Designing a minibinder against an archaeal VapC toxin

The target is a type II toxin-antitoxin system VapC family toxin from a Euryarchaeota archaeon.

Target sequence: MKTFDSWAWIEYLKGSKAGAIVRAMVESDEVLSTPAVCLAEIKGKYLSEGRDPEDPLRFVKSRTSIIDVDAGVAEEAADLKFDHGLHMVDALVLACARTLAADLVTGDRHFRGIDGVVMLES

Starting binder sequence: QSKLSEEEFEVLEKEFLALFRKTKKQNLVSISKVQQEFIKELRASGDYSREEIKELGERIKEKAKEEIKKQ

Backbone model:
Amino acid sequence: MKTFDSWAWIEYLKGSKAGAIVRAMVESDEVLSTPAVCLAEIKGKYLSEGRDPEDPLRFVKSRTSIIDVDAGVAEEAADLKFDHGLHMVDALVLACARTLAADLVTGDRHFRGIDGVVMLES
Amino acid sequence: QSKLSEEEFEVLEKEFLALFRKTKKQNLVSISKVQQEFIKELRASGDYSREEIKELGERIKEKAKEEIKKQ
């Protein structure tokens, strides 16, 4: 199973070079999940650009399962934030992937060198 | 420390497939949803290592994909 963060989804949606790598996974038979907090980040980016987020959010929810931030995820995120010096949102994203023993797919350099992260290059 | 035996994996795979077969739609998203709940329960038990759960996740994913192809 792969977990996509907002970085991976945004590159996919805008059709960048890194987004083509993400698209190959989206169009494959790969089993995907998305942290719920990443829906907020995707929506926020569209709203800040004056764009309608409805179609991209519908697609993400139709192609992946959504991982909720429950108490267990939140507590693990604190440990990951402390251990890796991550910002809170990044720590929550990593915790969501970790609860499923899934690899996190991202190009956010803050995750570089963390076990269980597939780094995309931009 | 201890790795799951093949027989132990097969028991867990059968339990997962029983849950998956109860879903109304059997597609990649329903695999993801059922796998999410199944793995979450196994982690909460404390009986399995991260490596064991990761291996199980790949096995049940492939079994569920095979189930879809039979339909």

All structures here are computer models, and all outcomes are predicted from them rather than measured.

Round 1. Q: Does S32I/R43D leave predicted binding intact? A: No, it impairs it severely, and the starting design stays. On the binder's second helix, Ser32 hydrogen-bonds to target Ser65 and the Leu32 backbone. Binder Arg43 forms a salt bridge with target Glu76 and hydrogen-bonds to the backbone of Arg98 and Thr99. The variant has no reliable modelled position. Isoleucine may crowd its site and aspartate may repel Glu76, but their effects cannot be separated.

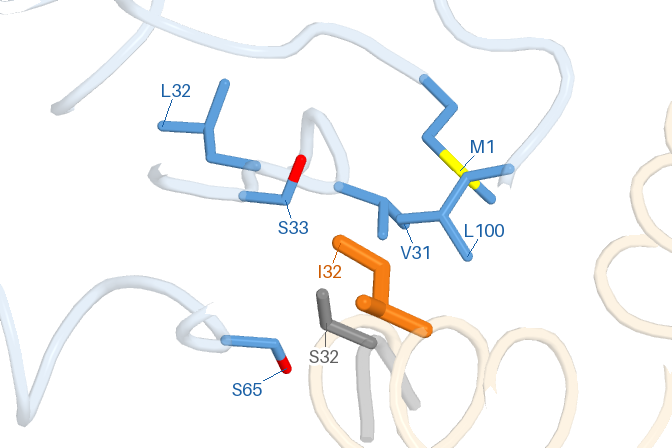
S32I, with the old side chain in gray, the new one in orange, and target residues including Val31, Leu32 and Ser65 in blue. Throughout, dashed lines are the polar contacts of just the one model drawn; only those that persist from model to model count as bonds in the text.

Round 2. Q: Were the binder to carry L28M/E58D, how would it fare relative to the best design so far? A: Likely far worse, so neither substitution is kept. Binder Leu28 rests against target Asp29, while Glu58, on the binder's third helix, hydrogen-bonds to the backbone of target Met1. The variant cannot be placed with confidence. The shorter aspartate may fail to reach that backbone, or flexible methionine may fit less snugly than leucine.

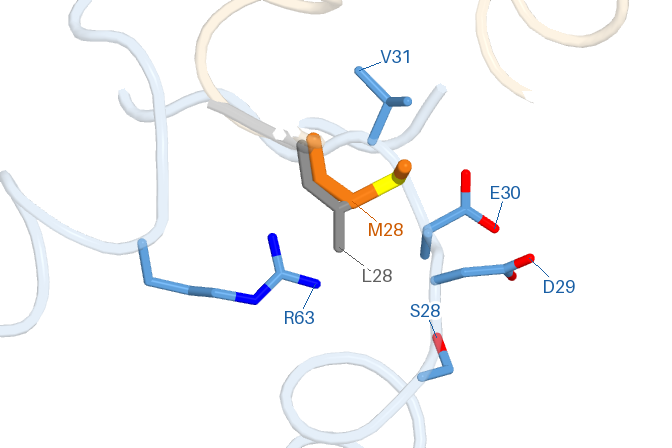
L28M beside target Ser28, Asp29 and Arg63.

Round 3. Q: In the model, does K40Q/K61H tighten or loosen the complex? A: It loosens the modelled complex, and the pair is dropped. Binder Lys40 and Lys61 form salt bridges with target Asp70 and Glu30, respectively. In their place, Gln40 lies against target Thr99 and His61 hydrogen-bonds to the target's Met1 backbone. Binder Ser32 also loses its hydrogen bonds. The new contacts apparently do not make up for the lost ones.

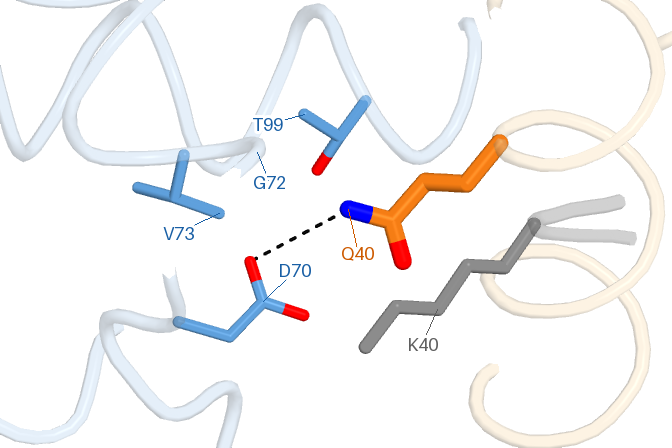
K40Q beside target Asp70, Val73 and Thr99.

Round 4. Q: Would K33E/I39Q make the binder better? A: Probably not; it looks much worse and is discarded. Binder Lys33 leans on target Ser65, and binder Ile39 makes a hydrophobic contact with target Leu100. No dependable arrangement emerges for the variant. A polar glutamine plausibly suits Leu100 poorly, although the charge reversal at binder position 33 could also be responsible.

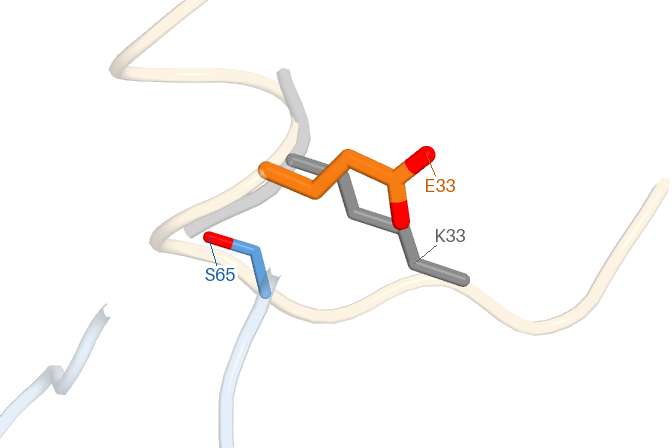
K33E near target Ser65, with the variant overlaid on the earlier design's pose.

Round 5. Q: Would you expect V29T/R43E to destabilise the complex? A: Yes, it is predicted to be greatly destabilised, so the starting design stays. Binder Val29 sits against target Arg63 and Thr64, and binder Arg43 pairs with target Glu76. The variant's placement is uncertain. As in round 1, an acid replaces Arg43, which suggests repulsion from Glu76, but neither round tests that change alone.

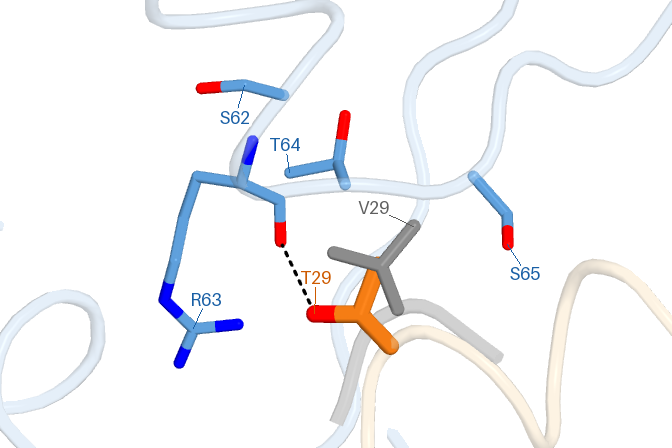
V29T beside target Arg63, Thr64 and Ser65.

Round 6. Q: Could you say whether S32F is a favourable change for binding? A: It is predicted to be strongly unfavourable and is not kept. Phenylalanine lacks the hydroxyl of binder Ser32, which hydrogen-bonds to target Leu32 and Ser65, and the model finds no convincing fit. One substitution here is enough to do the damage, perhaps through the ring's bulk, though this round cannot separate size from lost bonding.

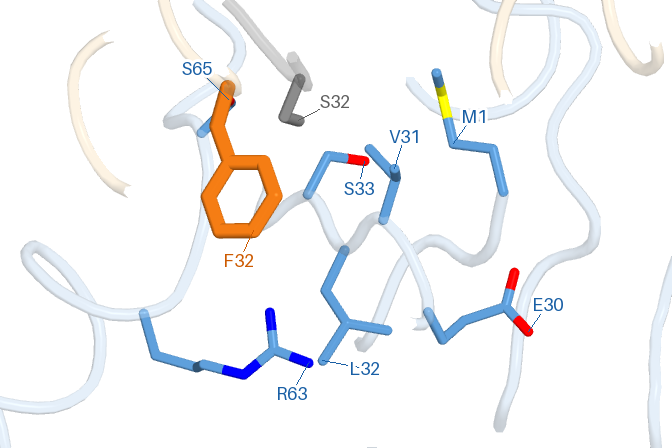
S32F among target Val31, Leu32, Ser33 and Ser65.

Round 7. Q: Does K33R/I53L leave predicted binding intact? A: Yes, and it improves it, so both substitutions are carried forward. Binder Arg33 only grazes target Ser65, where lysine makes fuller contact. Binder Leu53, like the isoleucine it replaces, hardly reaches target Ala101, and binder Arg43 loses its hydrogen bond to the target's Thr99 backbone. These contacts do not explain the gain, and neither substitution can be credited alone.

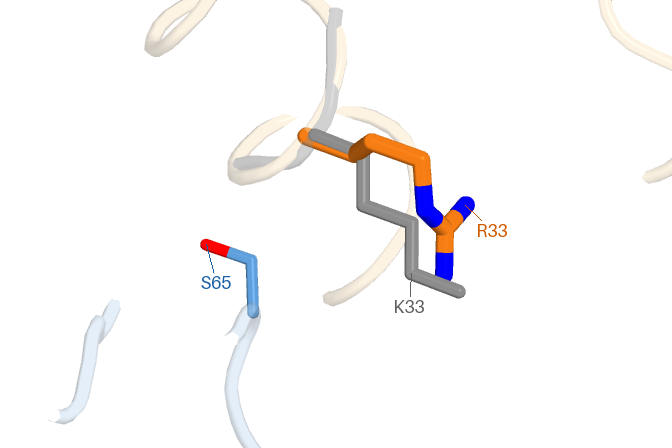
K33R beside target Ser65.

Round 8. Q: Were the binder to carry Q35A, how would it fare relative to the best design so far? A: Likely better, and the substitution is kept. Binder Ala35 preserves the glutamine's contact with target Met1. Binder Lys61 now also meets Met1, and binder Val29 reaches target Ser65. A small, helix-favouring side chain may let the neighbouring residues settle closer to the target.

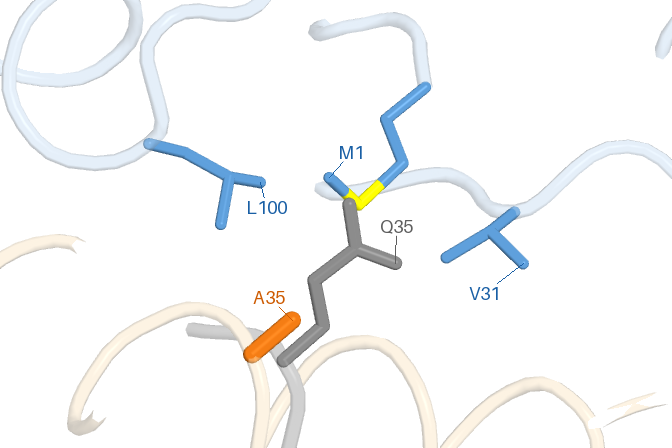
Q35A beside target Met1, Val31 and Leu100.

Round 9. Q: In the model, does S32A tighten or loosen the complex? A: It tightens the modelled complex and joins the best design so far. Binder Ala32 gives up serine's hydrogen bonds and only brushes target Val31, Leu32, Ser65 and Leu100, while binder Gln36 gains packing and a hydrogen bond with target Thr99. The serine's bonds thus seem dispensable, pointing to size as the likely trouble with phenylalanine in this partly hydrophobic spot.

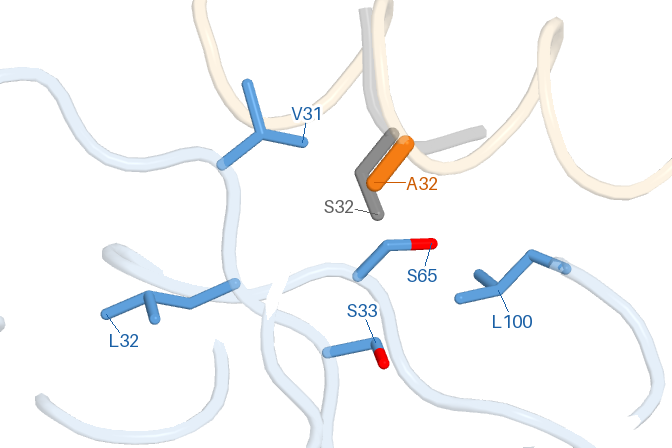
S32A among target Val31, Leu32, Ser65 and Leu100.

Round 10. Q: Would R50Y make the binder better? A: Probably not; it looks about the same, and arginine stays. Binder Arg50 forms a salt bridge with target Asp115 but lies near the like charge of target Arg98. Tyrosine instead rests against target Arg98 and Ala101, and binder Glu51 no longer sits close to the similarly negative Asp115. Lost attraction and relieved repulsion may roughly cancel.

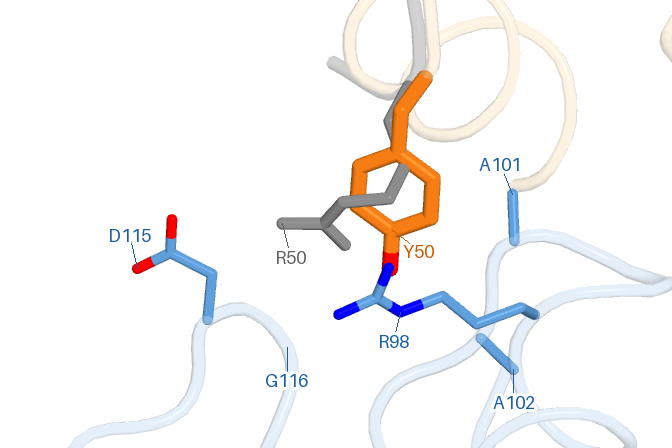
R50Y beside target Arg98, Ala101 and Asp115.

Round 11. Q: Would you expect K54A/K61R to destabilise the complex? A: Yes, a large loss of stability is predicted, so both lysines stay. Binder Lys54 forms a salt bridge with target Asp103, whereas alanine only skims target Ala101. Binder Arg61 still lies against target Met1 and Val31 but, despite its charge, lacks the lysine's bridge to target Glu30. Binder Gln36 also lets go of target Thr99. The missing charge pairs are a plausible cause, though their shares are unknown.

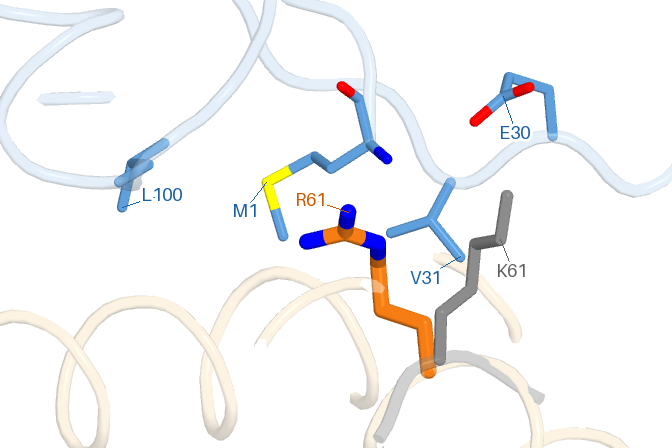
K61R beside target Met1, Glu30 and Val31.

Round 12. Q: Could you say whether A32Q/K40I is a favourable change for binding? A: It is predicted to be highly unfavourable and is set aside. The model gives no trustworthy placement. Glutamine may be too large for the space binder Ala32 occupies beside target Leu32 and Ser65. Isoleucine, meanwhile, cannot reproduce the salt bridge from binder Lys40 to target Asp70. Either could account for the result.

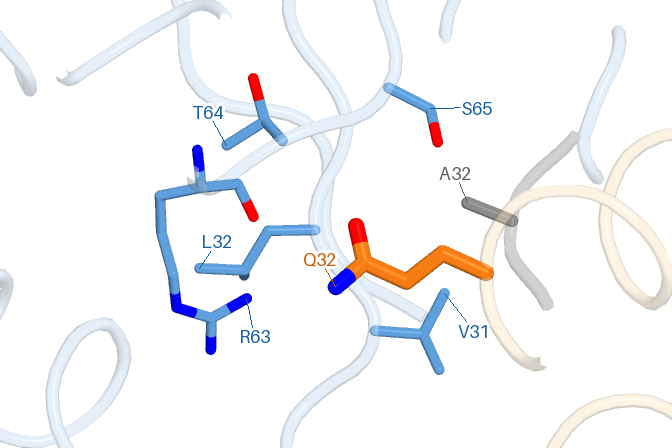
A32Q beside target Val31, Leu32 and Ser65.

Round 13. Q: Does Q36L/L53V leave predicted binding intact? A: No, it impairs it badly, and neither substitution is kept. Binder Gln36 nestles against target Ile67, Thr99 and Leu100 and hydrogen-bonds to Thr99, while binder Leu53 has only glancing contact with target Ala101. How the variant would sit is unclear. Losing the glutamine's amide may matter, but so may valine's poorer fit in a helix.

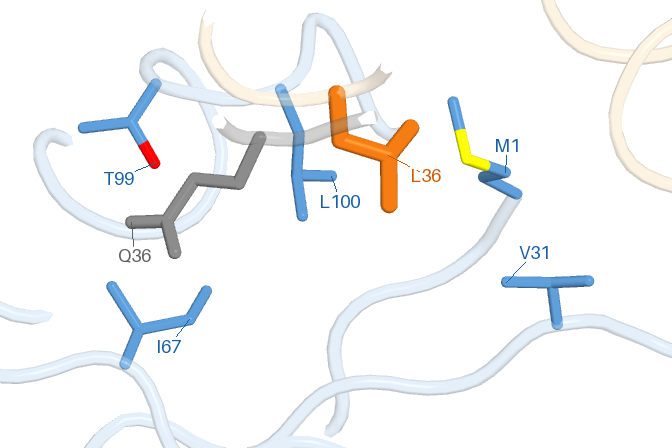
Q36L near target Ile67, Thr99 and Leu100, with the variant overlaid on the earlier design's pose.

Round 14. Q: Were the binder to carry A32L/E58Y, how would it fare relative to the best design so far? A: Likely far worse, so the pair is dropped. Leucine adds bulk where binder Ala32 lightly meets target Val31 and Ser65, and tyrosine replaces the glutamate bonded to the target's Met1 backbone. No reliable complex emerges. Crowding would fit every larger residue tried at binder position 32, but the loss of Glu58 may contribute.

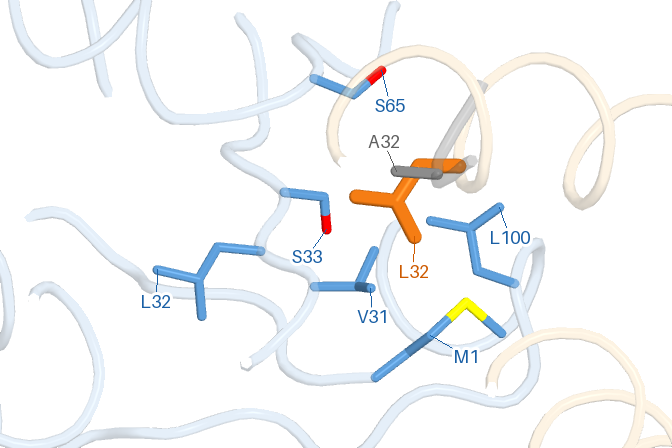
A32L among target Val31, Leu32, Ser65 and Leu100.

Round 15. Q: In the model, does I39M tighten or loosen the complex? A: Neither; predicted binding is about the same, and isoleucine stays. Binder Ile39 presses against target Leu100, whereas methionine only grazes Leu100 and Thr99. Binder Gln36, Lys40 and Arg43 lose some contact with target Thr99 or Arg98, while binder Ile60 gains contact with target Met1. The position seems to tolerate another hydrophobic residue of similar size.

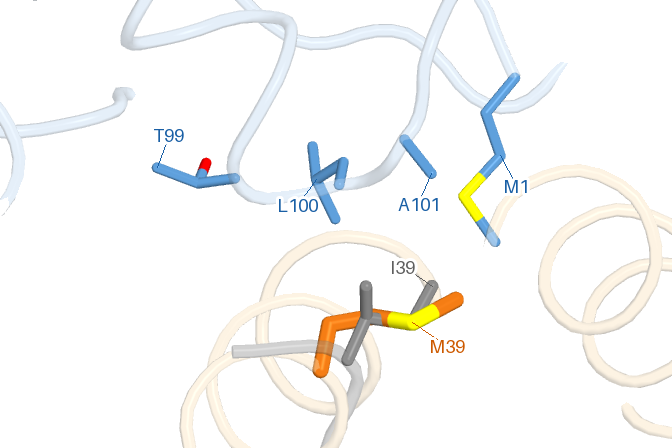
I39M beside target Thr99, Leu100 and Ala101.

Round 16. Q: Would I31V/K65I make the binder better? A: Probably not; it looks essentially unchanged and is not adopted. Valine at binder position 31 keeps the isoleucine's contact with the target's own Val31. Binder Ile65 still touches target Asp29 but loses the lysine's salt bridge and backbone hydrogen bond to it. Binder Lys69 now forms a bridge with Asp29, which may compensate.

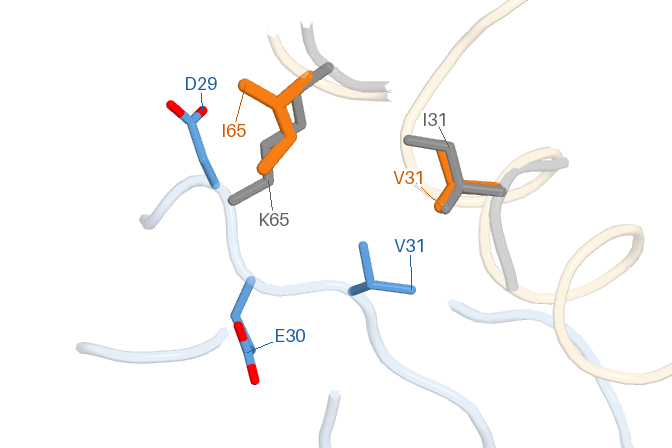
K65I and I31V beside target Asp29, Glu30 and Val31.

Round 17. Q: Would you expect L28K to destabilise the complex? A: Yes, it is predicted to be much less stable, so leucine stays. Binder Lys28 retains the contact with target Asp29 and adds a hydrogen bond to the target's Ser28 backbone, but it puts a positive charge beside target Arg63. Binder Gln36 and Lys40 also lose contact with target Thr99. The repulsion and these losses probably outweigh the new bond.

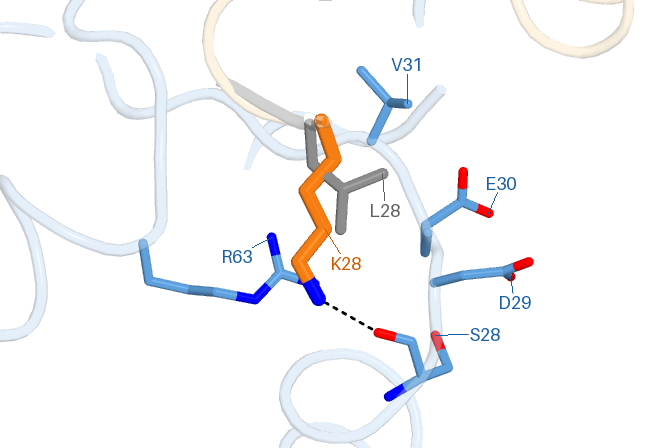
L28K beside target Ser28, Asp29 and Arg63.

Round 18. Q: Could you say whether G57I is a favourable change for binding? A: It is predicted to be unfavourable, and glycine stays. Binder Gly57 scarcely meets target Met1. Isoleucine makes fuller contact, but binder Ala35 loses its own contact with Met1, and binder Gln36 and Lys40 stop packing against target Thr99. The added bulk may wedge the binder's second helix away from the target.

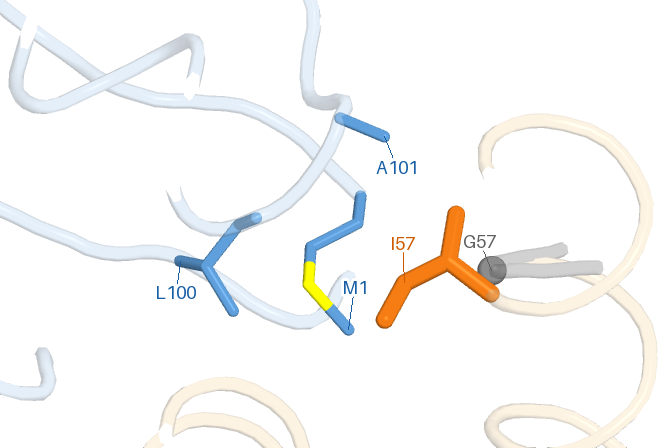
G57I beside target Met1, Leu100 and Ala101.

The best design overall carries S32A/K33R/Q35A/I53L and is predicted to bind far better than the starting design.

Final binder sequence: QSKLSEEEFEVLEKEFLALFRKTKKQNLVSIARVAQEFIKELRASGDYSREELKELGERIKEKAKEEIKKQ

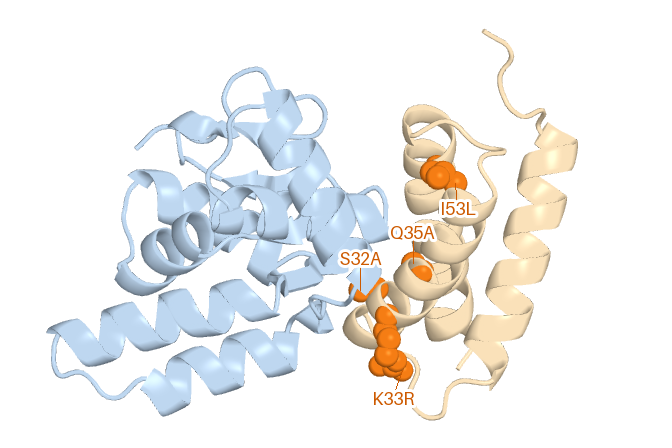
The whole final complex, with the target in pale blue, the binder in pale orange and the side chains that differ from the start as orange spheres.

The predictions favour a binder whose second helix has small side chains where it lies close to the target. Alanine improves the design at binder positions 32 and 35, and every variant with a residue larger than serine at 32 fares far worse. Around these, hydrophobic binder residues Leu28, Val29, Ile31 and Ile39 meet target Asp29, the Arg63 to Ser65 stretch, Val31 and Leu100, respectively, and binder Gln36 hydrogen-bonds to target Thr99. Valine at 31 and methionine at 39 appear tolerated. Binder Arg33 and Leu53 are favoured as a pair, for unclear reasons.

The predictions also favour positive side chains facing the target's acids: binder Lys40, Arg43, Lys54 and Lys61 opposite target Asp70, Glu76, Asp103 and Glu30. These, and binder Glu58 at the target's Met1 backbone, look worth keeping, though each is changed only alongside another substitution. The salt bridges of binder Arg50 and Lys65 appear replaceable. The changes to avoid in the binder are bulk at 32 or 57, a positive charge at 28 and, probably, an acid at 43.